Nanobody edits against a Pseudomonas syringae phosphohexomutase domain

The target was the alpha-D-phosphohexomutase C-terminal domain-containing protein from Pseudomonas syringae.

Target sequence: MTDVTKFSIIEALEKDAQWGDAKLTTIDGVRVDYPKGWGLVRASNTTPVLVLRFEAETQAELERIQGVFHAELKKVAPDLDLPF

Starting nanobody, numbered sequentially: DVQLVESGGGLVQPGGSLRLSCAASGRTSSIAVMGWFRQAPGKEREFVVAISSNVAIEDAVSLEGRFTISRDNAKNTVYLQINSLRPEDTAVYYCASALRRSRGGYYSPEFYNYWGQGTLVTVSS

Structure prediction before any mutation:
Amino acid sequence: MTDVTKFSIIEALEKDAQWGDAKLTTIDGVRVDYPKGWGLVRASNTTPVLVLRFEAETQAELERIQGVFHAELKKVAPDLDLPF
Amino acid sequence: DVQLVESGGGLVQPGGSLRLSCAASGRTSSIAVMGWFRQAPGKEREFVVAISSNVAIEDAVSLEGRFTISRDNAKNTVYLQINSLRPEDTAVYYCASALRRSRGGYYSPEFYNYWGQGTLVTVSS
């Protein structure tokens, strides 16, 4: 993944992604806050890597949030190799 | 079979930095995910970060963005840059690889199929 490609993915998520009933913060990538968990995707400043973080109160909510991020990332970058 | 060899560990002062490497060999085309774990004395093995080709999942709580992973796919090598080292980062750091992907499973050692020998990081006061 190139530096240009990683930033274009972030930009597309900011513009087009549908996160449902969530609070969005887009200062450094996209952070999506749900009542019982959150997810973040950002472009690394020092490497050609997208970086994701997730936290949730339950395993089920963690997996749900990861599913939403998986679907939205695949919409904007169908060839992206997600570890989840 | 996949073989993993870590390097780059050592003794550093608080506030210092280290770059760990994990070179994979063997059937590397079968690797879906690579990860870093660490084990401090008397503690269980703890998830640090995982990466596919160039998408990483970091631990949200314990590492505060001080740990950066990257991957050189041509060399089948992942790197872990550790900055602002603290005494509590003292641990053996293990590289691991998994042949599949999993939602929520990547933080568990049981998810990973192959492990390196570990490289010791000691942060002395």
């Amino acid at each position: 993944m190139t530096d240009v490609t990683k930033f274009s993915i972030i930009e597309a998520l900011e513009k087009d992604a549908q996160w449902g009933d969530a609070k969005l913060t887009t200062i450094d990538g996209v952070r999506v806050d749900y009542p019982k968990g959150w997810g973040l995707v950002r472009a690394s400043n020092t490497t050609p890597v997208l970086v994701l973080r997730f936290e949730a109160e339950t395993q089920a909510e963690l997996e749900r949030i990861q599913g939403v991020f998986h679907a939205e990332l695949k919409k904007v970058a169908p060839d992206l190799d997600l570890p989840f | 079979d996949v073989q993993l060899v870590e390097s780059g560990g050592g003794l550093v002062q608080p506030g210092g930095s280290l770059r760990l490497s994990c070179a994979a060999s063997g059937r590397t085309s079968s690797i879906a995910v690579m990860g870093w774990f660490r084990q401090a004395p008397g503690k269980e093995r703890e998830f640090v970060v995982a990466i596919s080709s160039n998408v990483a999942i970091e631990d949200a709580v314990s590492l505060e963005g001080r740990f950066t992973i990257s991957r050189d796919n041509a060399k089948n090598t992942v790197y872990l840059q550790i900055n602002s080292l603290r005494p509590e980062d003292t641990a053996v750091y293990y590289c691991a690889s998994a042949l599949r992907r999993s939602r929520g499973g990547y933080y568990s050692p049981e998810f990973y199929n192959y492990w390196g020998q570990g490289t010791l990081v000691t942060v002395s006061s």

All structures and binding changes described here were computed predictions, and none was measured experimentally.

The first trial was R103->W in the nanobody's CDR3, where the arginine lay against target helix residues E63, Q66 and G67. The design ranked worse, so the starting nanobody remained the parent. Tryptophan reached target H70 but left E63, suggesting that a rigid, neutral ring suited this partly acidic surface less well.

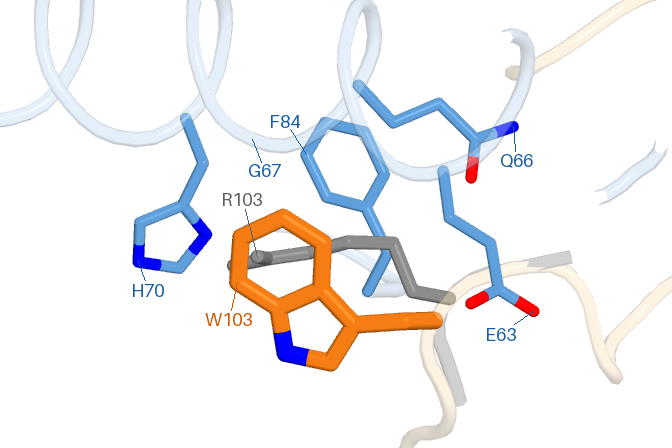
R103->W near target E63, Q66 and H70, with the old side chain gray, the new one orange and target residues blue. Each close-up shows one of several predicted models, with close polar atoms joined by dashes; only those that persist from model to model count as bonds in the text.

I57->V shortened a CDR2 side chain that touched target F54, P83 and F84. Computed binding went up, and this design became the parent. Valine kept both phenylalanines and exchanged P83 for target L52, so the smaller group may have settled more easily into this hydrophobic patch.

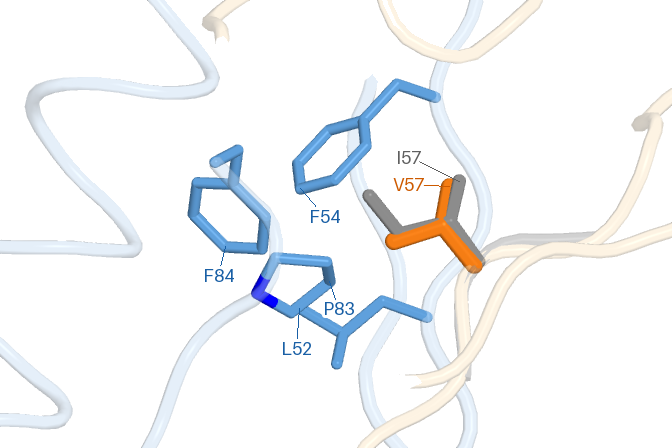
I57->V among target L52, F54, P83 and F84.

Next came S53->T + N54->R + Y106->S. In CDR2, S53 hydrogen-bonded to target D81, while N54 touched target M1 and bonded to the backbone at P48 and L50. In CDR3, Y106 bonded to target Q66. The predicted effect was neutral, and the parent stayed. T53 still bonded to D81, R54 kept L50 and reached target L80, and S106 lost Q66. Gains and losses may have cancelled.

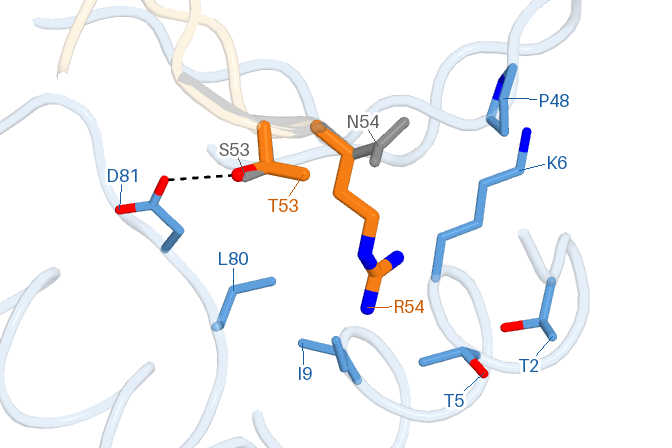
S53->T + N54->R near target P48, L80 and D81.

N54->S + Y106->S + S108->N changed two of those positions again, along with a CDR3 serine that had no stable target contact. This combination ranked better and was carried forward. S54 retained target M1 and L50, while S106 and N108 made no lasting contact. Elsewhere, nanobody I51, V55 and I69 picked up target V49, L50 and T47, respectively. A closer fit around CDR2 may have helped, but no edit was isolated.

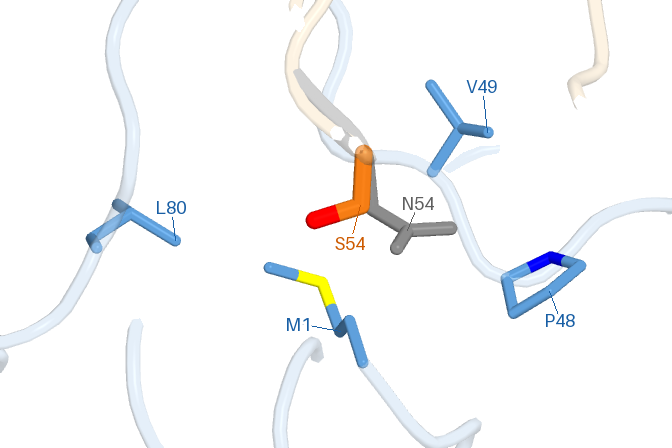
N54->S beside target M1, P48 and V49.

G105->N added a side chain at a CDR3 position with no regular partner on the target. The predicted effect was strongly negative. Asparagine only grazed target Q59 and E63, while nanobody S53 lost its hydrogen bonds to target D81. The nanobody may have shifted, though the local contacts did not explain so large a drop.

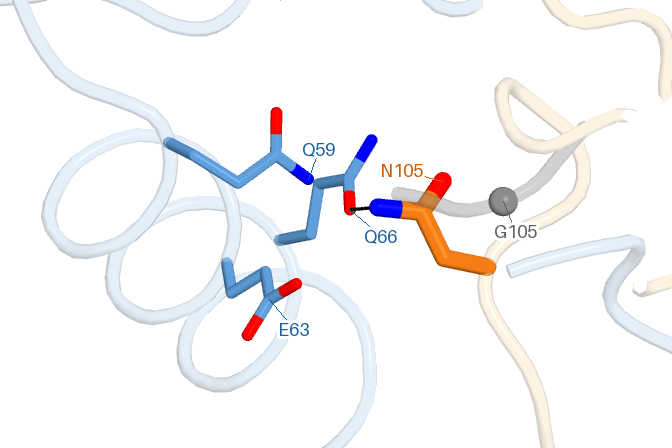
G105->N near target Q59, E63 and Q66.

R103->K replaced the arginine that now covered target E63, Q66, G67 and H70 and hydrogen-bonded to H70. Computed binding went down sharply. Lysine touched only H70, so in this parent a positive charge apparently could not substitute for arginine's broad, flat end group.

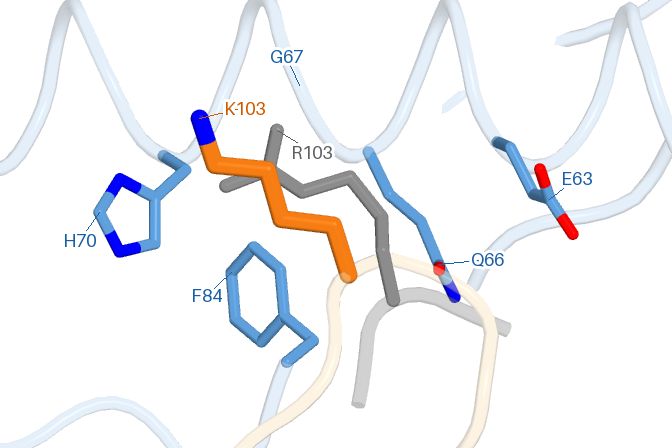
R103->K alongside target E63, Q66 and H70.

E58->V + D59->N + R103->Y combined that position with edits in CDR2. Nanobody E58 touched target V51, paired its backbone with L52 and formed a salt bridge with R53, which nanobody D59 merely brushed. The result ranked worse. V58 turned toward target F54, P83 and F84, N59 took over the L52 pairing, and Y103 still covered the helix but without the hydrogen bond. The CDR2 strand seemed to have slipped by a residue, a plausible cost.

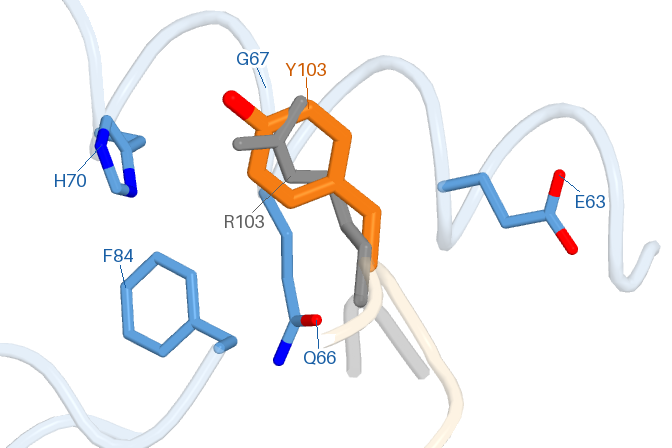
R103->Y with target E63, Q66, H70 and F84.

A56->R altered the CDR2 alanine whose backbone paired with target strand residues L50 and L52. It ranked far worse than the parent. The pairing survived, but the new arginine sat close to target R42, and nanobody I51, S52 and S53 each lost a contact. Repulsion between the positive charges, together with the added bulk, was the likely cause.

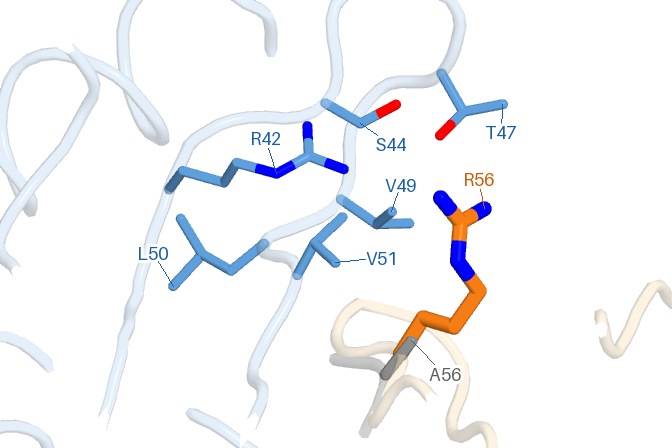
A56->R near target R42, L50 and V51.

E58->V was then tried alone, at the glutamate that met target V51, L52 and R53. It was predicted to be very harmful. Valine again joined target F54, P83 and F84, and this time no neighbor picked up the L52 backbone bond. The hydrophobic side chain probably pulled the strand out of alignment, besides giving up the salt bridge.

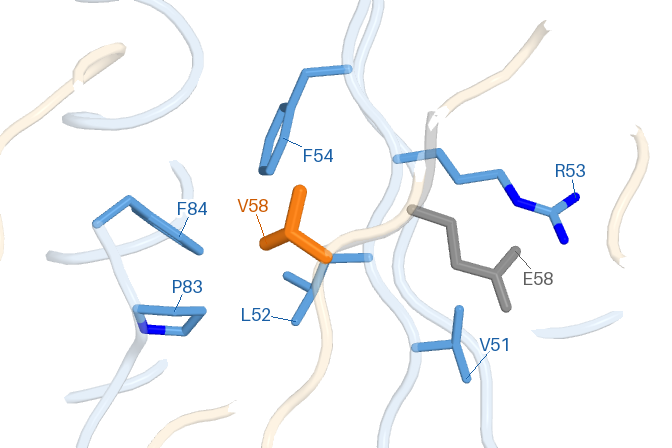
E58->V with target L52, R53, F54 and F84.

S106->L returned to a CDR3 position where serine had no consistent contact with the target. The predicted effect was positive, making this the new parent. Leucine rested on target P83, and nanobody S102 regained a backbone hydrogen bond to the same residue. A nonpolar side chain against the proline ring may have steadied CDR3 on the target's C-terminal tail.

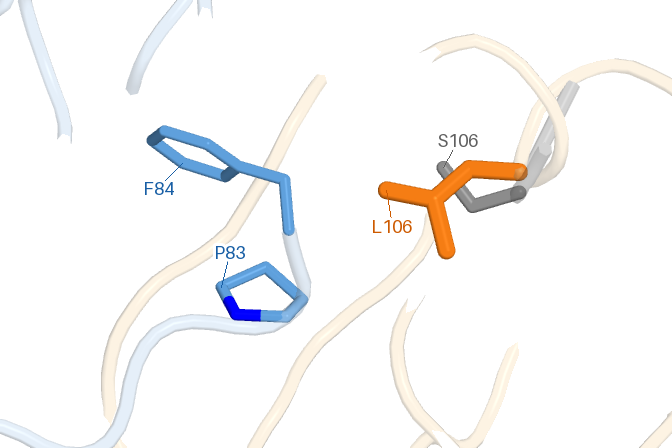
S106->L beside target P83 and F84.

E58->Q + R101->K + R103->K involved three charged nanobody residues. E58 formed a salt bridge with target R53, R101 formed another with target D81 while also meeting L82 and P83, and R103 spanned the target helix and F84. Computed binding stayed about level, and the edits were dropped. Q58 lost its salt bridge but kept the L52 pairing, suggesting that strand alignment mattered more than charge. K101 held on to D81, and K103 touched E63, Q66 and F84. That wider contact may explain why lysine at 103 was tolerated here, though both the parent and the accompanying edits differed from its earlier trial.

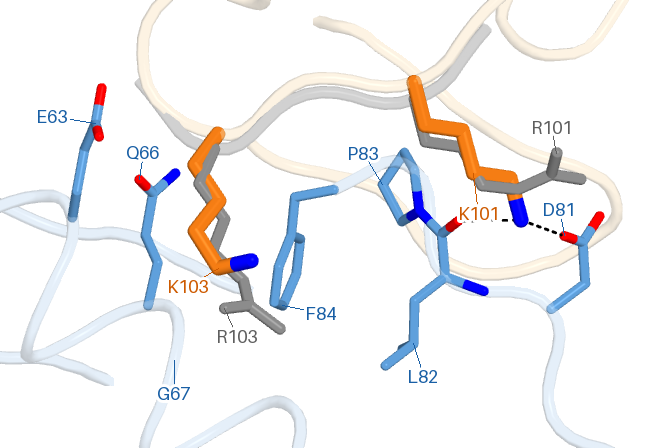
R101->K + R103->K near target E63, Q66, D81 and F84.

S52->G + V57->H + G104->N spanned both loops. Nanobody S52 bonded to the backbone of target D81 and touched P83, V57 sat against target F54 and F84, and the G104 backbone bonded to target Q66. The design ranked far worse. No reliable binding arrangement was predicted, so there were no new contacts to interpret. A polar histidine in the hydrophobic patch or the loss of glycine's flexibility at 104 could have been responsible.

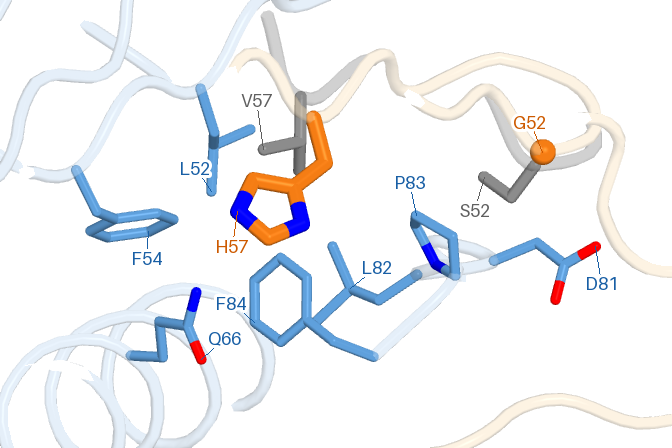
S52->G + V57->H with target F54, D81, P83 and F84.

In S53->N + S54->N + G105->E, the first serine had been bonded to target D81, the second met target M1 and L50, and the glycine had no stable partner. The ranking hardly moved, and the parent was kept. N53 retained a hydrogen bond to D81 and N54 matched serine's contacts, which probably preserved the fit. E105 came near the like-charged target E63 without an evident net penalty, so glycine was not indispensable in this combination.

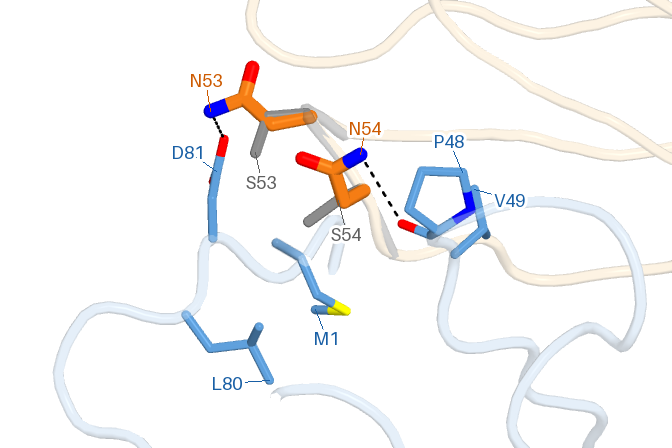
S53->N + S54->N near target M1, P48 and D81.

R101->K, on its own, changed the CDR3 arginine that engaged target D81, L82 and P83. It was predicted to be harmless but brought no gain and was not kept. Lysine preserved the D81 salt bridge and the bond to the L82 backbone, and also reached F84. Either long, positive side chain seemed able to serve this acidic site.

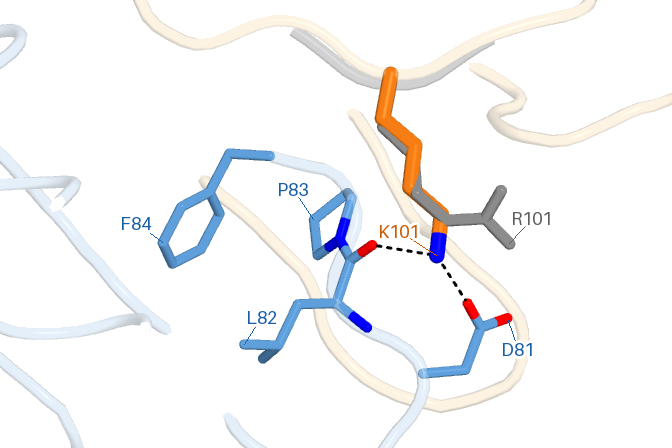
R101->K beside target D81, L82, P83 and F84.

S52->G was next tested singly, at the serine lying against target D81 and P83. Computed binding was essentially unchanged, leaving the parent in place. Glycine only skimmed those residues, while nanobody L106 reached target F84. The serine's contacts appeared dispensable, which pointed to V57->H, G104->N or the combination as the source of the earlier large drop.

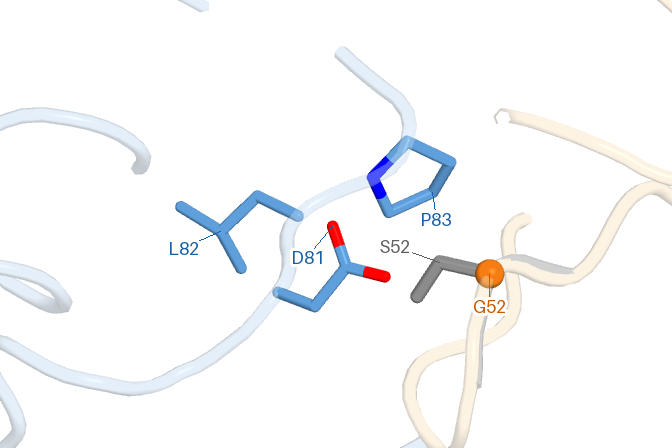
S52->G near target D81, L82 and P83.

I51->Q + S52->I + S53->N changed consecutive CDR2 residues, of which I51 touched target V49 and both serines bonded to target D81. The predicted effect was negative. Q51 hardly reached V49, I52 lay against target D81, L82 and P83 without a hydrogen bond, and N53 kept only its side-chain bond to D81. Nanobody R101 also lost its bond to L82. Since N53 had been tolerated in another combination, lost packing at 51 or crowding at 52 seemed the likelier cause.

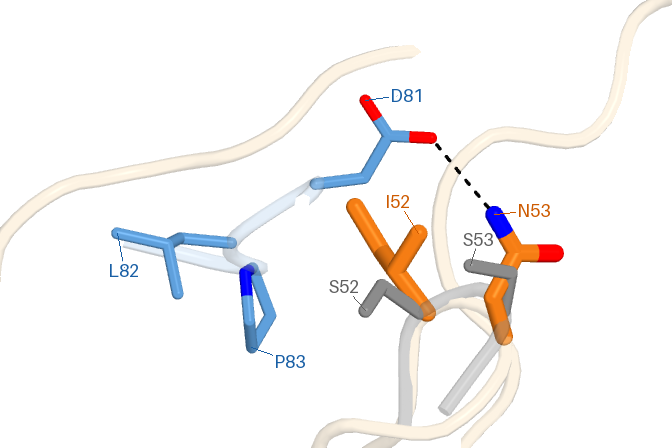
S52->I + S53->N against target D81, L82 and P83.

S102->V replaced a CDR3 serine whose backbone bonded to that of target P83. It ranked about the same as the parent and was not adopted. Valine lost the bond and made only glancing contact with target P83 and F84, suggesting that the bond contributed little.

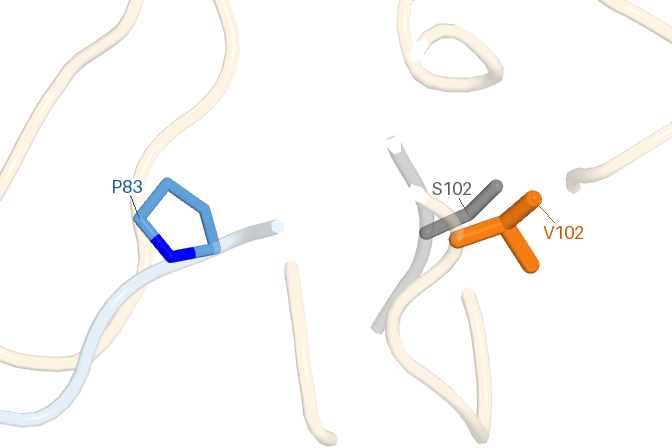
S102->V next to target P83.

The best design overall carried N54->S + I57->V + Y106->L + S108->N relative to the starting nanobody. It ranked far better than the start, and its interface was predicted with confidence.

Final nanobody: DVQLVESGGGLVQPGGSLRLSCAASGRTSSIAVMGWFRQAPGKEREFVVAISSSVAVEDAVSLEGRFTISRDNAKNTVYLQINSLRPEDTAVYYCASALRRSRGGLYNPEFYNYWGQGTLVTVSS

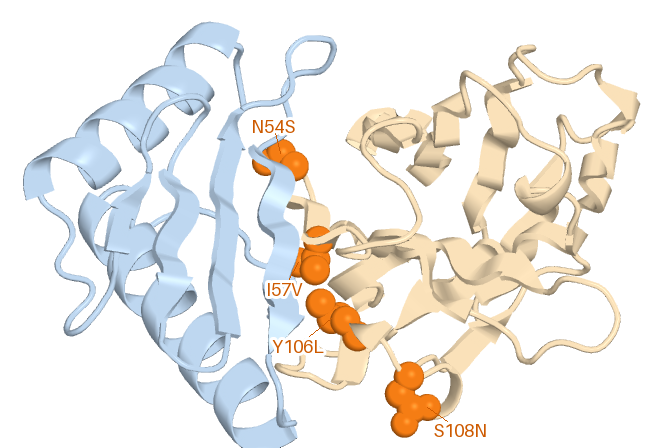
The final complex, with the target pale blue, the nanobody pale orange and the side chains that differ from the start as orange spheres.

Taken together, the predictions favored a binder that paired the backbone of CDR2 positions 54, 56 and 58 with target L50 and L52. Along that strand they favored a small alanine at 56, a compact hydrophobic valine at 57 against target F54 and F84, and a polar residue at 58, either glutamate or, in one combination, glutamine. Around the target's tail, they favored a hydrogen-bonding side chain at nanobody position 53 and arginine or lysine at 101 for target D81, with leucine at 106 on target P83. Arginine at 103 was the most dependable choice against the target helix, while nanobody positions 52, 54 and 102 allowed some variation. The predictions argued against arginine at 56 near target R42, valine at 58, aromatic residues or a lone lysine edit at 103, and asparagine at 105. On the weaker evidence of combined edits, they also disfavored polar residues at 51 and 57, bulk at 52 and replacing the glycine at 104.